# Mutations in a nanobody designed against a Sphingomonas PqqD family protein

The site on this PqqD family protein from Sphingomonas sp. poses a mixed chemical problem. An exposed strand offers backbone hydrogen bonds, a neighbouring helix carries both hydrophobic and polar side chains, and nearby loops present charges of either sign. A binder has to cover the nonpolar surface while compensating the polar groups that it takes out of water.

Target sequence: MPLLGRPGTTREGRNRMLALSSRVVRAHEPLSTEVHGETIMMDSQLGRYVNLDGVATAIWRELAEPIDVATLCDRLQARYAGDSETIRRDVLAFAAQLIENGLVRELD

Starting nanobody sequence: QVQLQESGGGLVQAGGSLRLSCAASGSQSGGYPPTWYRQAPGKQREWVATMYNPRLIFYASSVEGRFTLSRDNAKNTVYLQMNSLKPEDTAVYYCNLSDDEEGYWGQGTQVTVSS

The predicted pose of the binder on its target:
């Protein structure tokens, strides 16, 4: 209780490695707004706000519907500089962080 | 073991601003992202903000819009910019890089906001 709202970790994200074939989607639709291409989300249940930068906002937009990580990486590669391996590694890591924080879920 | 040094606290009038610094030294980053907490006298320590990733930052609702986290990687330092300060922001502020809430805590830096 004393640390209400602190982003927690779920063991699901730490105990499971995402793969390019993994399908992911927003876990829910929090109240949010975009300001200058960045996202502010309100999580009133946990008493916290979540800020996403521009790249993270682009990822978040793609997660409105289920998508496999490989396809997500392809879409980001079309928009941003970087080699394919770096994009894949970073997107897999970021998606895992979103899952760990309850923002995204992996589909079976 | 990482050594953390909080600084930047002080006495300021309501509506004022302060920037707190959390400088890390030593051989590690903790098991948890850079996080600020605060504790007022007689109250439980409360979470303030976490830079989970430079692209993914969390704020307590009590500070949203007034406080901003940032990082200077060259200095291995995380900053908490506090604007529009209120008397209820008065507390000792701590930074921590550990997911063990009873782990290592520094002395903190005192922030006092007068009305």
């Amino acid at each position: 209780m004393p640390l209400l709202g602190r982003p927690g970790t779920t063991r699901e994200g730490r105990n499971r490695m995402l793969a390019l074939s993994s399908r992911v989607v927003r876990a829910h639709e929090p109240l949010s707004t975009e300001v200058h291409g960045e996202t502010i989300m309100m999580d009133s249940q946990l008493g916290r706000y979540v800020n996403l930068d521009g790249v993270a906002t682009a990822i978040w937009r793609e997660l409105a519907e289920p998508i496999d990580v490989a396809t997500l990486c392809d879409r980001l590669q079309a928009r941003y500089a970087g080699d394919s391996e770096t994009i894949r590694r970073d997107v897999l890591a970021f998606a895992a962080q979103l899952i760990e924080n309850g923002l995204v879920r992996e589909l079976d | 073991q990482v050594q953390l040094q909080e600084s930047g606290g002080g006495l300021v009038q309501a509506g004022g601003s302060l920037r707190l610094s959390c400088a890390a030294s030593g051989s590690q980053s903790g098991g948890y992202p850079p996080t600020w907490y605060r504790q007022a006298p007689g109250k439980q320590r409360e979470w303030v903000a976490t830079m989970y990733n430079p692209r993914l930052i969390f704020y307590a609702s009590s500070v949203e819009g007034r406080f901003t986290l940032s990082r200077d990687n060259a200095k291995n330092t995380v900053y908490l910019q506090m604007n529009s300060l209120k008397p209820e922001d008065t507390a000792v502020y701590y930074c921590n890089l550990s997911d063990d809430e009873e782990g290592y805590w520094g002395q903190g830096t005192q922030v006092t906001v007068s009305s």

All structures and binding outcomes here are computed predictions, not measurements. Numbering is sequential along each chain, with no antibody scheme. Mutations are always in the binder, and each mutant is compared with the template, the best design up to that point.

In the starting model, CDR2 and the framework just after it pair with the backbone of target Gly47, Tyr49, Asn51 and Asp53. Binder Leu56 lies against target Phe94 and Leu98, while binder Tyr37 and Trp47 meet the target's N-terminal loop.

## Tyr32Val, Ile57Gln and Phe58Asn

After Tyr32Val, Ile57Gln and Phe58Asn, the binder is predicted to bind more loosely. Val32 gives up the tyrosine's contacts with target Arg6, Pro7 and Thr9. Asn58 hydrogen-bonds to target Arg48 and Asn101 but loses the ring's packing, while Gln57 keeps the backbone pairing. The loss of aromatic surface is a plausible cause.

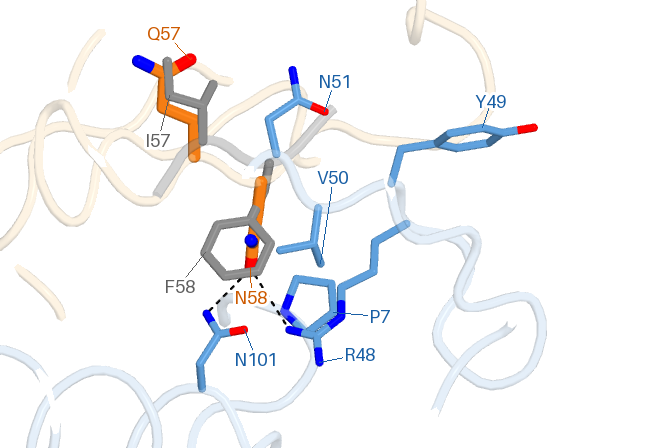
Phe58Asn and Ile57Gln, with old side chains gray, new ones orange, and target residues including Arg48, Val50 and Asn51 blue. Here and below, any dashes link polar atoms that lie close in one sampled model; some don't hold up in repeat predictions, and the text doesn't count them.

## Ile57Lys

As far as binding the target goes, Ile57Lys is predicted to be beneficial, and it enters the template. Either residue bonds to target Asn51 through its backbone alone, so the local contacts do not explain the gain. Elsewhere, binder Trp47 acquires a backbone hydrogen bond with target Pro2.

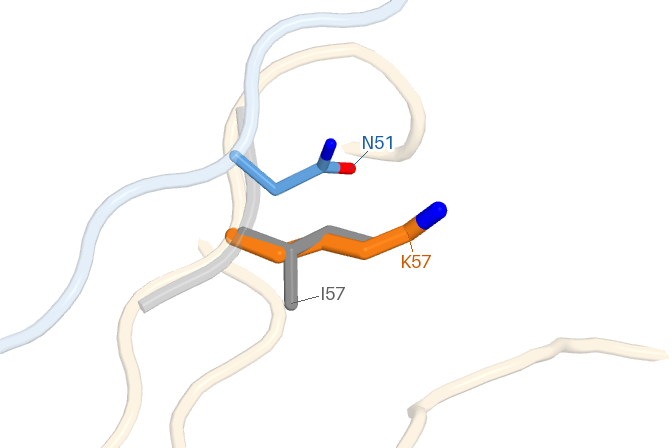
Ile57Lys beside target Asn51.

## Tyr32Ser, Asn53Ser, Arg55His and Phe58Glu

Predicted binding after Tyr32Ser, Asn53Ser, Arg55His and Phe58Glu is much weaker. Ser32 leaves the target's N-terminal loop, Ser53 loses the hydrogen bond to target Gln97, and His55 replaces a salt bridge to target Asp53 with a hydrogen bond. Glu58 forms a salt bridge with target Arg48, but placing a carboxylate against hydrophobic target Val50 may cost more than that returns.

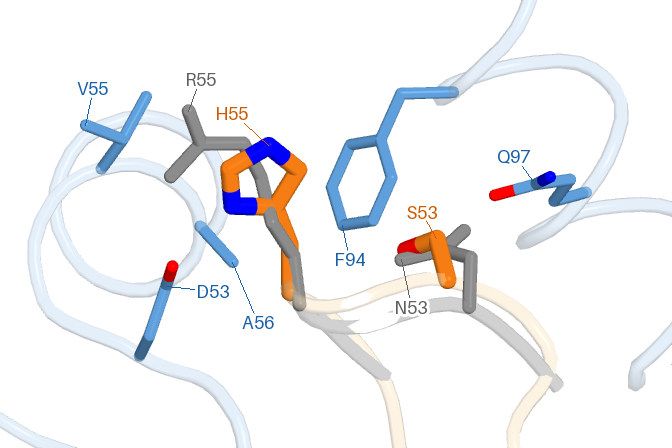
Arg55His and Asn53Ser near target Asp53, Phe94 and Gln97.

## Asn53Ser, Phe58Arg and Tyr59Met

After Asn53Ser, Phe58Arg and Tyr59Met, the binder is expected to bind far more loosely. The original residues contact target Gln97, Val50 and Tyr49, among others. The mutant cannot be placed reliably on the target, so its contacts are unknown, and repulsion between binder Arg58 and target Arg48 is only a conjecture.

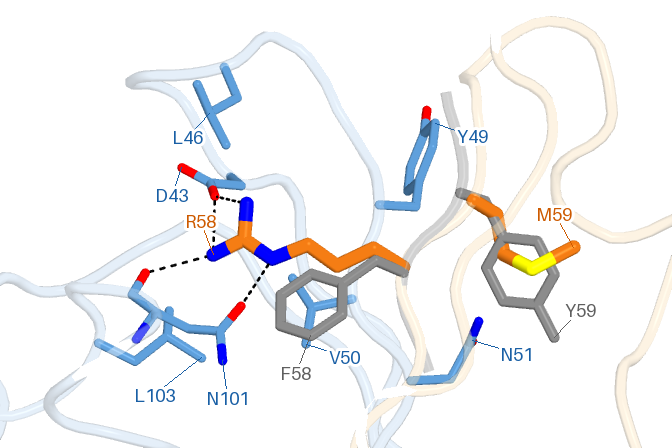
Phe58Arg and Tyr59Met with target Tyr49, Val50 and Asn101.

## Arg55Phe

For predicted binding, Arg55Phe is strongly detrimental. Phe55 retains the backbone bond to target Asp53 and rests against target Ala56 and Phe94, but the salt bridge to that aspartate and the contact with target Val55 disappear. This suggests that the carboxylate needs a polar partner, for which hydrophobic contact is a poor substitute.

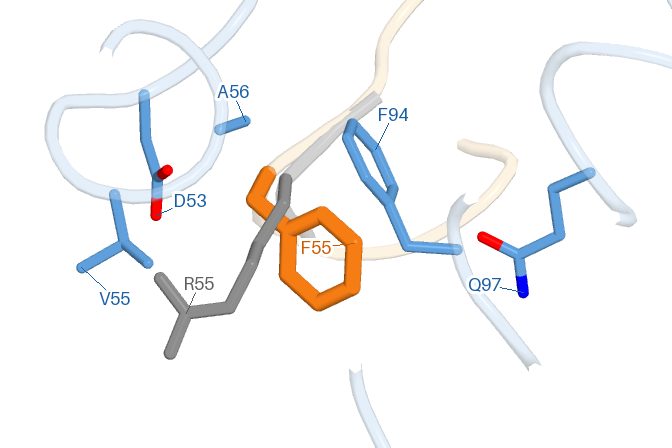
Arg55Phe among target Asp53, Val55, Ala56 and Phe94.

## Pro34Met, Pro54Lys, Arg55His and Ser98Glu

Computed binding after Pro34Met, Pro54Lys, Arg55His and Ser98Glu is stronger, and all four are carried forward. Glu98 forms a salt bridge with target Arg6 where serine had no lasting contact, and His55 trades the salt bridge to target Asp53 for a hydrogen bond. Met34 and Lys54 make little or no contact, and binder Tyr32 disengages. The new charge pair may drive the gain, although it is not tested alone.

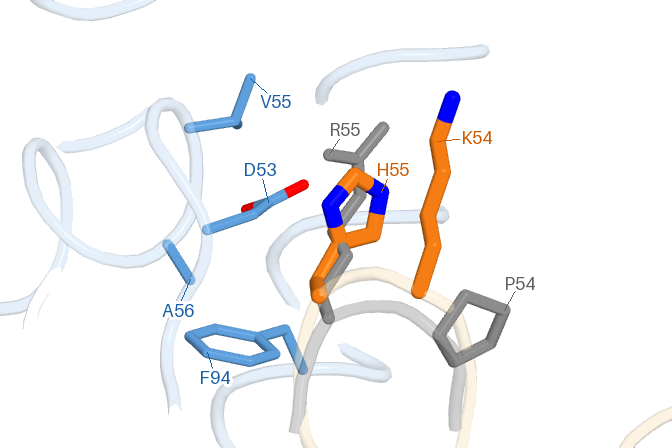
Arg55His and Pro54Lys near target Asp53 and Val55.

## Tyr52Trp, Phe58Ile and Tyr59Asn

After Tyr52Trp, Phe58Ile and Tyr59Asn, the binder is predicted to bind about as before, and the template stays. Trp52 lies along the target helix without the tyrosine's hydrogen bonds. Ile58 loses target Leu103 but still covers target Arg48, Val50 and Asn101, and Asn59 adds a hydrogen bond to target Asn51. Small gains and losses may cancel.

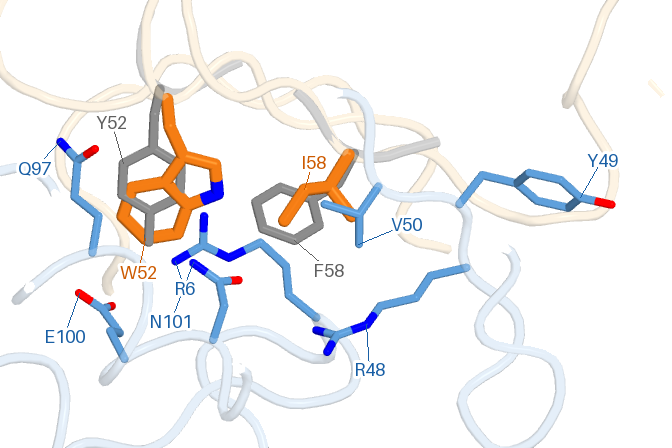
Tyr52Trp and Phe58Ile with target Arg48, Val50, Gln97 and Asn101.

## Phe58Ile, Glu98Tyr and Asp99Ser

In terms of modelled binding, the combination of Phe58Ile, Glu98Tyr and Asp99Ser is detrimental. CDR3 loses its salt bridge to target Arg6 and its backbone hydrogen bond to target Arg14, and the binder shifts. Ile58 makes the same contacts as in the preceding, neutral mutant, which points tentatively to the CDR3 mutations.

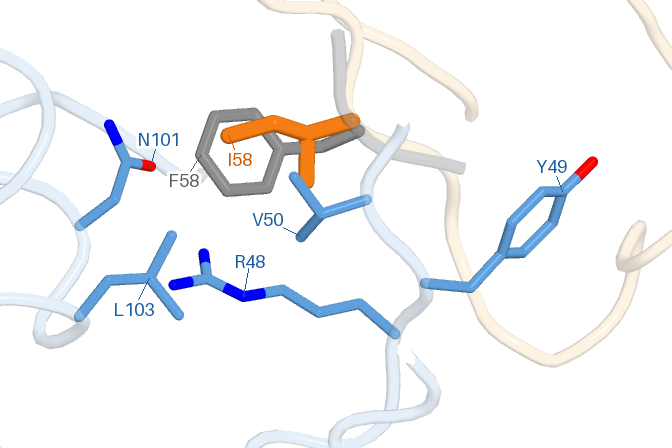
Phe58Ile beside target Arg48, Val50, Asn101 and Leu103.

## Lys57Ile, Phe58Met, Asp99Gln and Glu101Asp

Predicted binding after Lys57Ile, Phe58Met, Asp99Gln and Glu101Asp is about the same, and none is retained. Ile57 preserves the backbone pairing, and Met58 covers target Val50 and Asn101 while losing target Arg48 and Leu103. Binder Gln99 loses the bond to target Arg14, and binder Asp101 makes no lasting contact. A flexible hydrophobic residue appears tolerable at position 58.

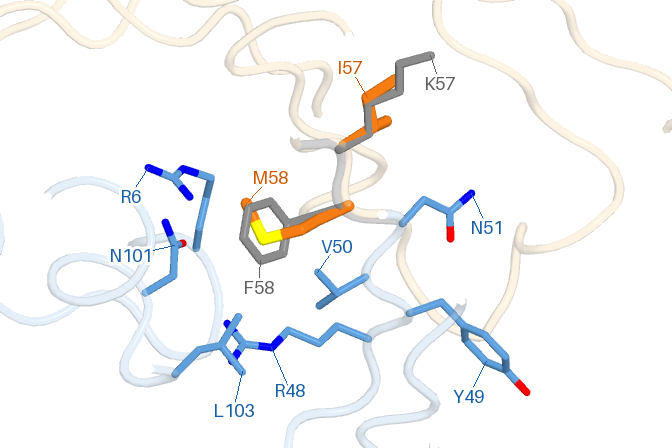
Phe58Met and Lys57Ile near target Val50, Asn51 and Asn101.

## Tyr52Met, Tyr59Pro and Asp99Ser

After Tyr52Met, Tyr59Pro and Asp99Ser, the binder is expected to bind much more loosely. Met52 touches only target Pro7, abandoning hydrogen bonds to target Arg6, Glu100 and Asn101. Pro59, which has no amide hydrogen, loses the backbone bond to target Tyr49, and Ser99 releases target Arg14. The binder shifts, possibly because both strand pairing and helix contact are disrupted.

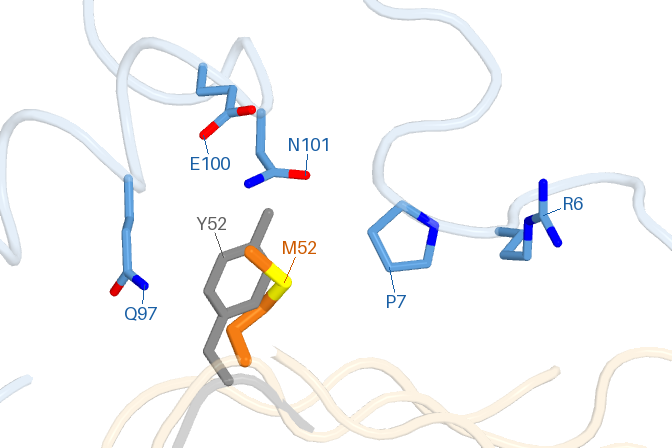
Tyr52Met with target Arg6, Pro7, Glu100 and Asn101.

## Thr35Tyr, Thr50Val, Leu56Met and Phe58Asn

As far as predicted binding goes, Thr35Tyr, Thr50Val, Leu56Met and Phe58Asn are together strongly detrimental. Position 35 still only grazes target Arg6, Val50 of the binder loses contact with that arginine, and the binder moves. Met56 reaches more of the hydrophobic patch, but Asn58 exchanges all the ring's packing for a hydrogen bond to target Asn101, probably a poor trade.

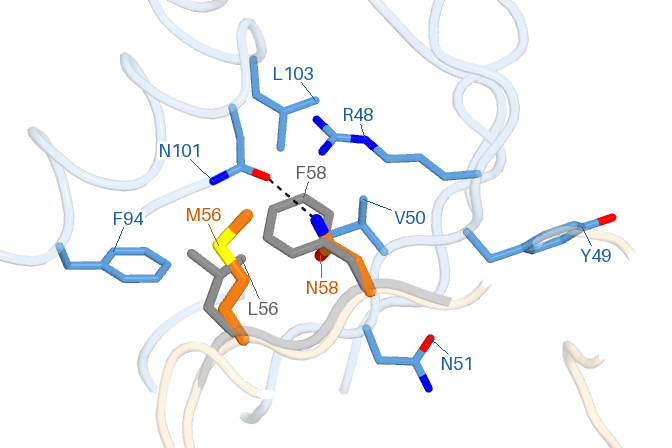
Leu56Met and Phe58Asn among target Val50, Phe94, Asn101 and Leu103.

## Tyr52Trp

Modelled binding after Tyr52Trp alone is essentially the same, so the template keeps tyrosine. The indole packs against target Arg6, Gln97, Glu100 and Asn101, but hydrogen-bonds only to the last. Its broader surface may compensate for the lost bonds to target Arg6 and Glu100.

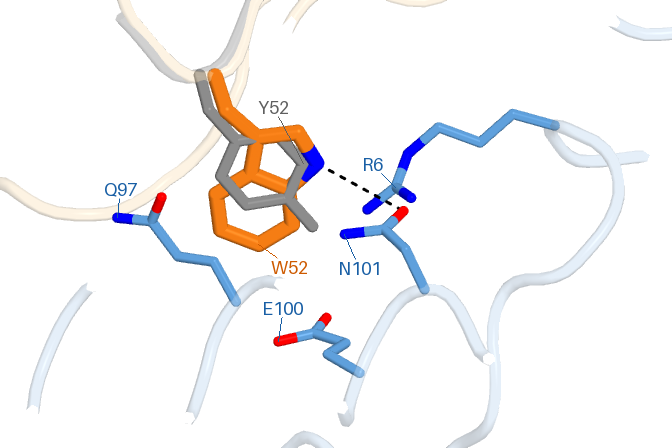
Tyr52Trp beside target Arg6, Gln97, Glu100 and Asn101.

## Tyr52Asp

After Tyr52Asp, the binder is predicted to bind far more loosely. Asp52 forms a salt bridge with target Arg6 and a hydrogen bond to target Asn101, yet supplies none of the ring's packing. Since tryptophan is tolerated, bulk appears to matter more here than a charge pair. Nearby target Glu100 may also disfavor an acid.

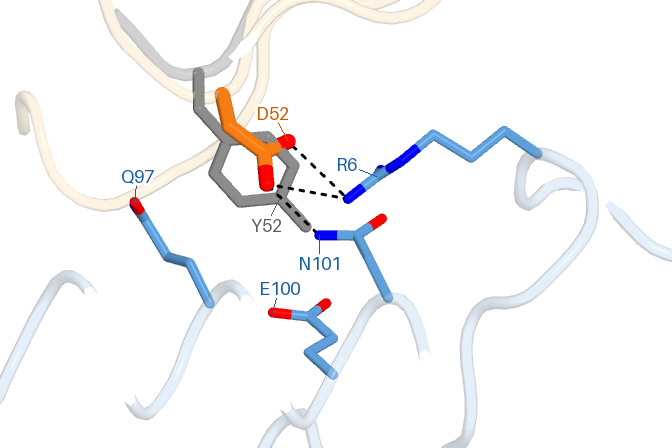
Tyr52Asp beside target Arg6, Gln97, Glu100 and Asn101.

## Gln28Val, Tyr32Ser and Gly103Glu

For computed binding, the combination of Gln28Val, Tyr32Ser and Gly103Glu is beneficial, and this mutant becomes the template. Positions 28 and 32 have no persistent target contact before or after, and Glu103 merely brushes target Pro2 and Leu3. Binder Tyr37 settles against target Gly5 as other contacts lapse. These changes do not clearly explain the gain.

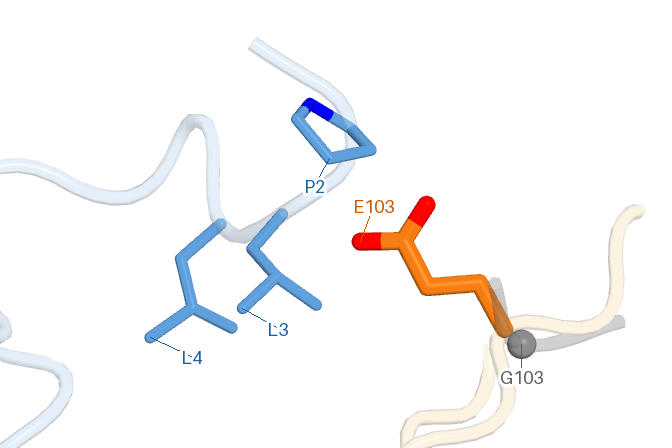
Gly103Glu near target Pro2, Leu3 and Leu4.

## Tyr52Phe, Tyr59Leu and Asp99Tyr

Predicted binding after Tyr52Phe, Tyr59Leu and Asp99Tyr is weaker. Phe52 still meets target Gln97 but, lacking the hydroxyl, loses the hydrogen bonds to target Arg6, Glu100 and Asn101. Leu59 keeps its backbone pairing without covering target Asn51, and position 99 remains disengaged. Either tyrosine replacement could account for the decline.

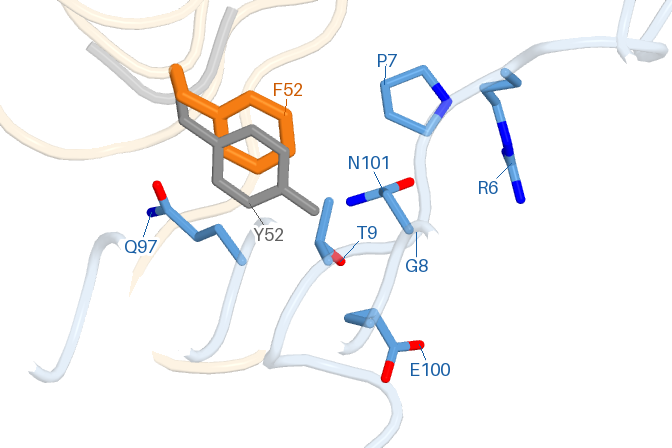
Tyr52Phe with target Arg6, Pro7, Gln97, Glu100 and Asn101.

## Thr50Tyr, His55Asp and Phe58Val

After Thr50Tyr, His55Asp and Phe58Val, the binder is expected to bind much more loosely. Asp55 puts a negative charge beside target Asp53, where histidine made a hydrogen bond, and Val58 no longer reaches target Asn101 or Leu103. Tyr50 gains a bond to target Gln97, while binder Tyr52 loses those to target Arg6 and Glu100. Repulsion and reduced packing probably both contribute.

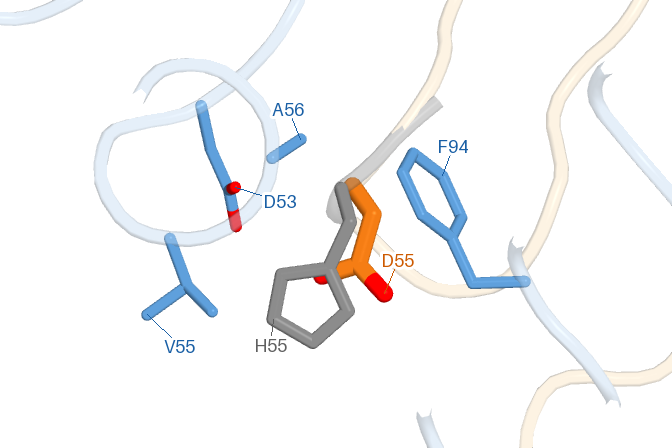
His55Asp near target Asp53 and Phe94.

## Tyr52Phe, Asn53Ser and Phe58Asn

As far as binding goes, Tyr52Phe, Asn53Ser and Phe58Asn are predicted to be jointly detrimental. Phe52 gains a backbone bond to target Gln97 but lacks the hydroxyl's bonds, and position 53 stays marginal. Asn58 again bonds to target Asn101 while leaving target Val50 and Leu103. The losses at positions 52 and 58 are the likelier causes.

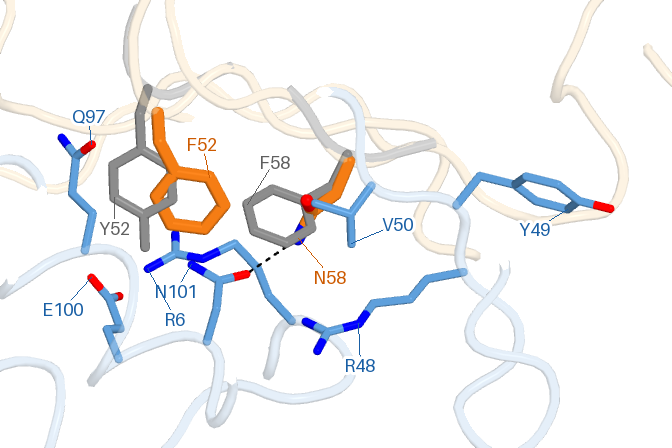
Tyr52Phe and Phe58Asn with target Arg6, Val50, Gln97 and Asn101.

## Thr50Leu, Tyr52Trp, Lys54Leu and Asp99Met

Computed binding after Thr50Leu, Tyr52Trp, Lys54Leu and Asp99Met is much weaker. Leu50 meets target Pro7 instead of Arg6, and Trp52 packs broadly but makes no hydrogen bonds to the target. Positions 54 and 99 remain peripheral. Because Tyr52Trp alone is neutral, the penalty presumably involves its companions, perhaps through crowding by Leu50.

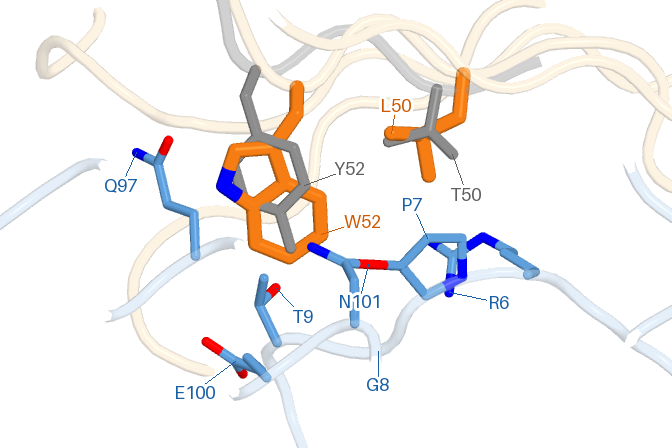
Tyr52Trp and Thr50Leu near target Arg6, Pro7, Thr9 and Asn101.

## Leu56Trp, Phe58Glu and Glu101Gly

For predicted binding, the set of Leu56Trp, Phe58Glu and Glu101Gly is strongly detrimental. Trp56 spreads well beyond target Phe94 and Leu98, and Glu58 forms a salt bridge with target Arg48 while losing target Asn101 and Leu103. Gly101 gives up only a glancing contact with target Asn15. Charge against target Val50, excess bulk at position 56, or both may be responsible.

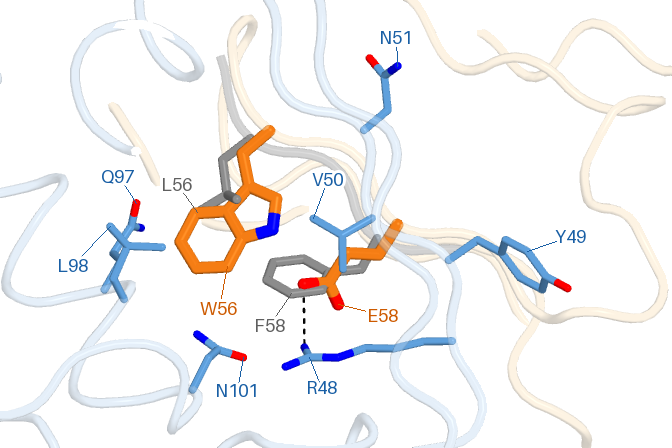
Leu56Trp and Phe58Glu among target Arg48, Val50, Leu98 and Asn101.

## The final design and what the predictions favor

The best design carries Gln28Val, Tyr32Ser, Pro34Met, Pro54Lys, Arg55His, Ile57Lys, Ser98Glu and Gly103Glu. It is predicted to bind far better than the starting nanobody, and its interface is modelled with confidence.

Final sequence: QVQLQESGGGLVQAGGSLRLSCAASGSVSGGSPMTWYRQAPGKQREWVATMYNKHLKFYASSVEGRFTLSRDNAKNTVYLQMNSLKPEDTAVYYCNLEDDEEEYWGQGTQVTVSS

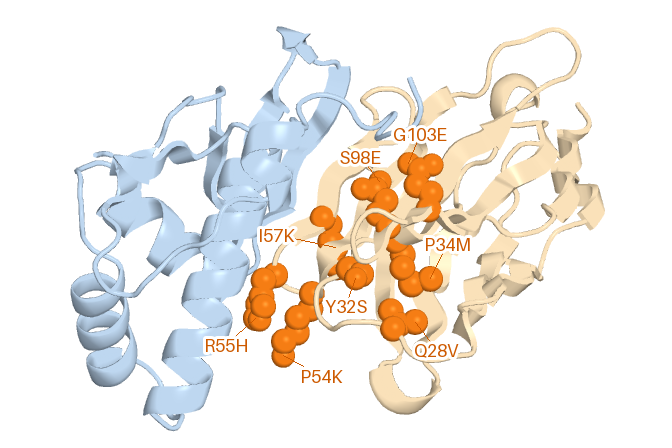
The final complex, with the target pale blue, the binder pale orange, and side chains that differ from the start as orange spheres.

The predictions favor a binder whose positions 55, 57, 59 and 61 pair with the target backbone. Along this segment, lysine is preferred to isoleucine at 57 when compared alone, and 55 suits a hydrogen-bond donor for target Asp53, such as histidine or arginine. Position 58 suits a hydrophobic side chain over target Val50: phenylalanine serves, and isoleucine or methionine is tolerated in some combinations. Leu56 covers target Phe94 and Leu98, although its replacements are never tested alone.

Beyond this segment, the models favor a large ring able to hydrogen-bond at 52, either tyrosine or tryptophan. With less certainty, they favor threonine at 50 and glutamate at 98, the latter pairing with target Arg6 and Arg14.

The clearest residues to avoid are phenylalanine at 55 and aspartate at 52. Combined mutants also argue against aspartate at 55, proline at 59, and polar or charged residues at 58. On this target, a new salt bridge accompanies better predicted binding where it adds to the existing interface, and worse where it replaces a well-packed aromatic ring.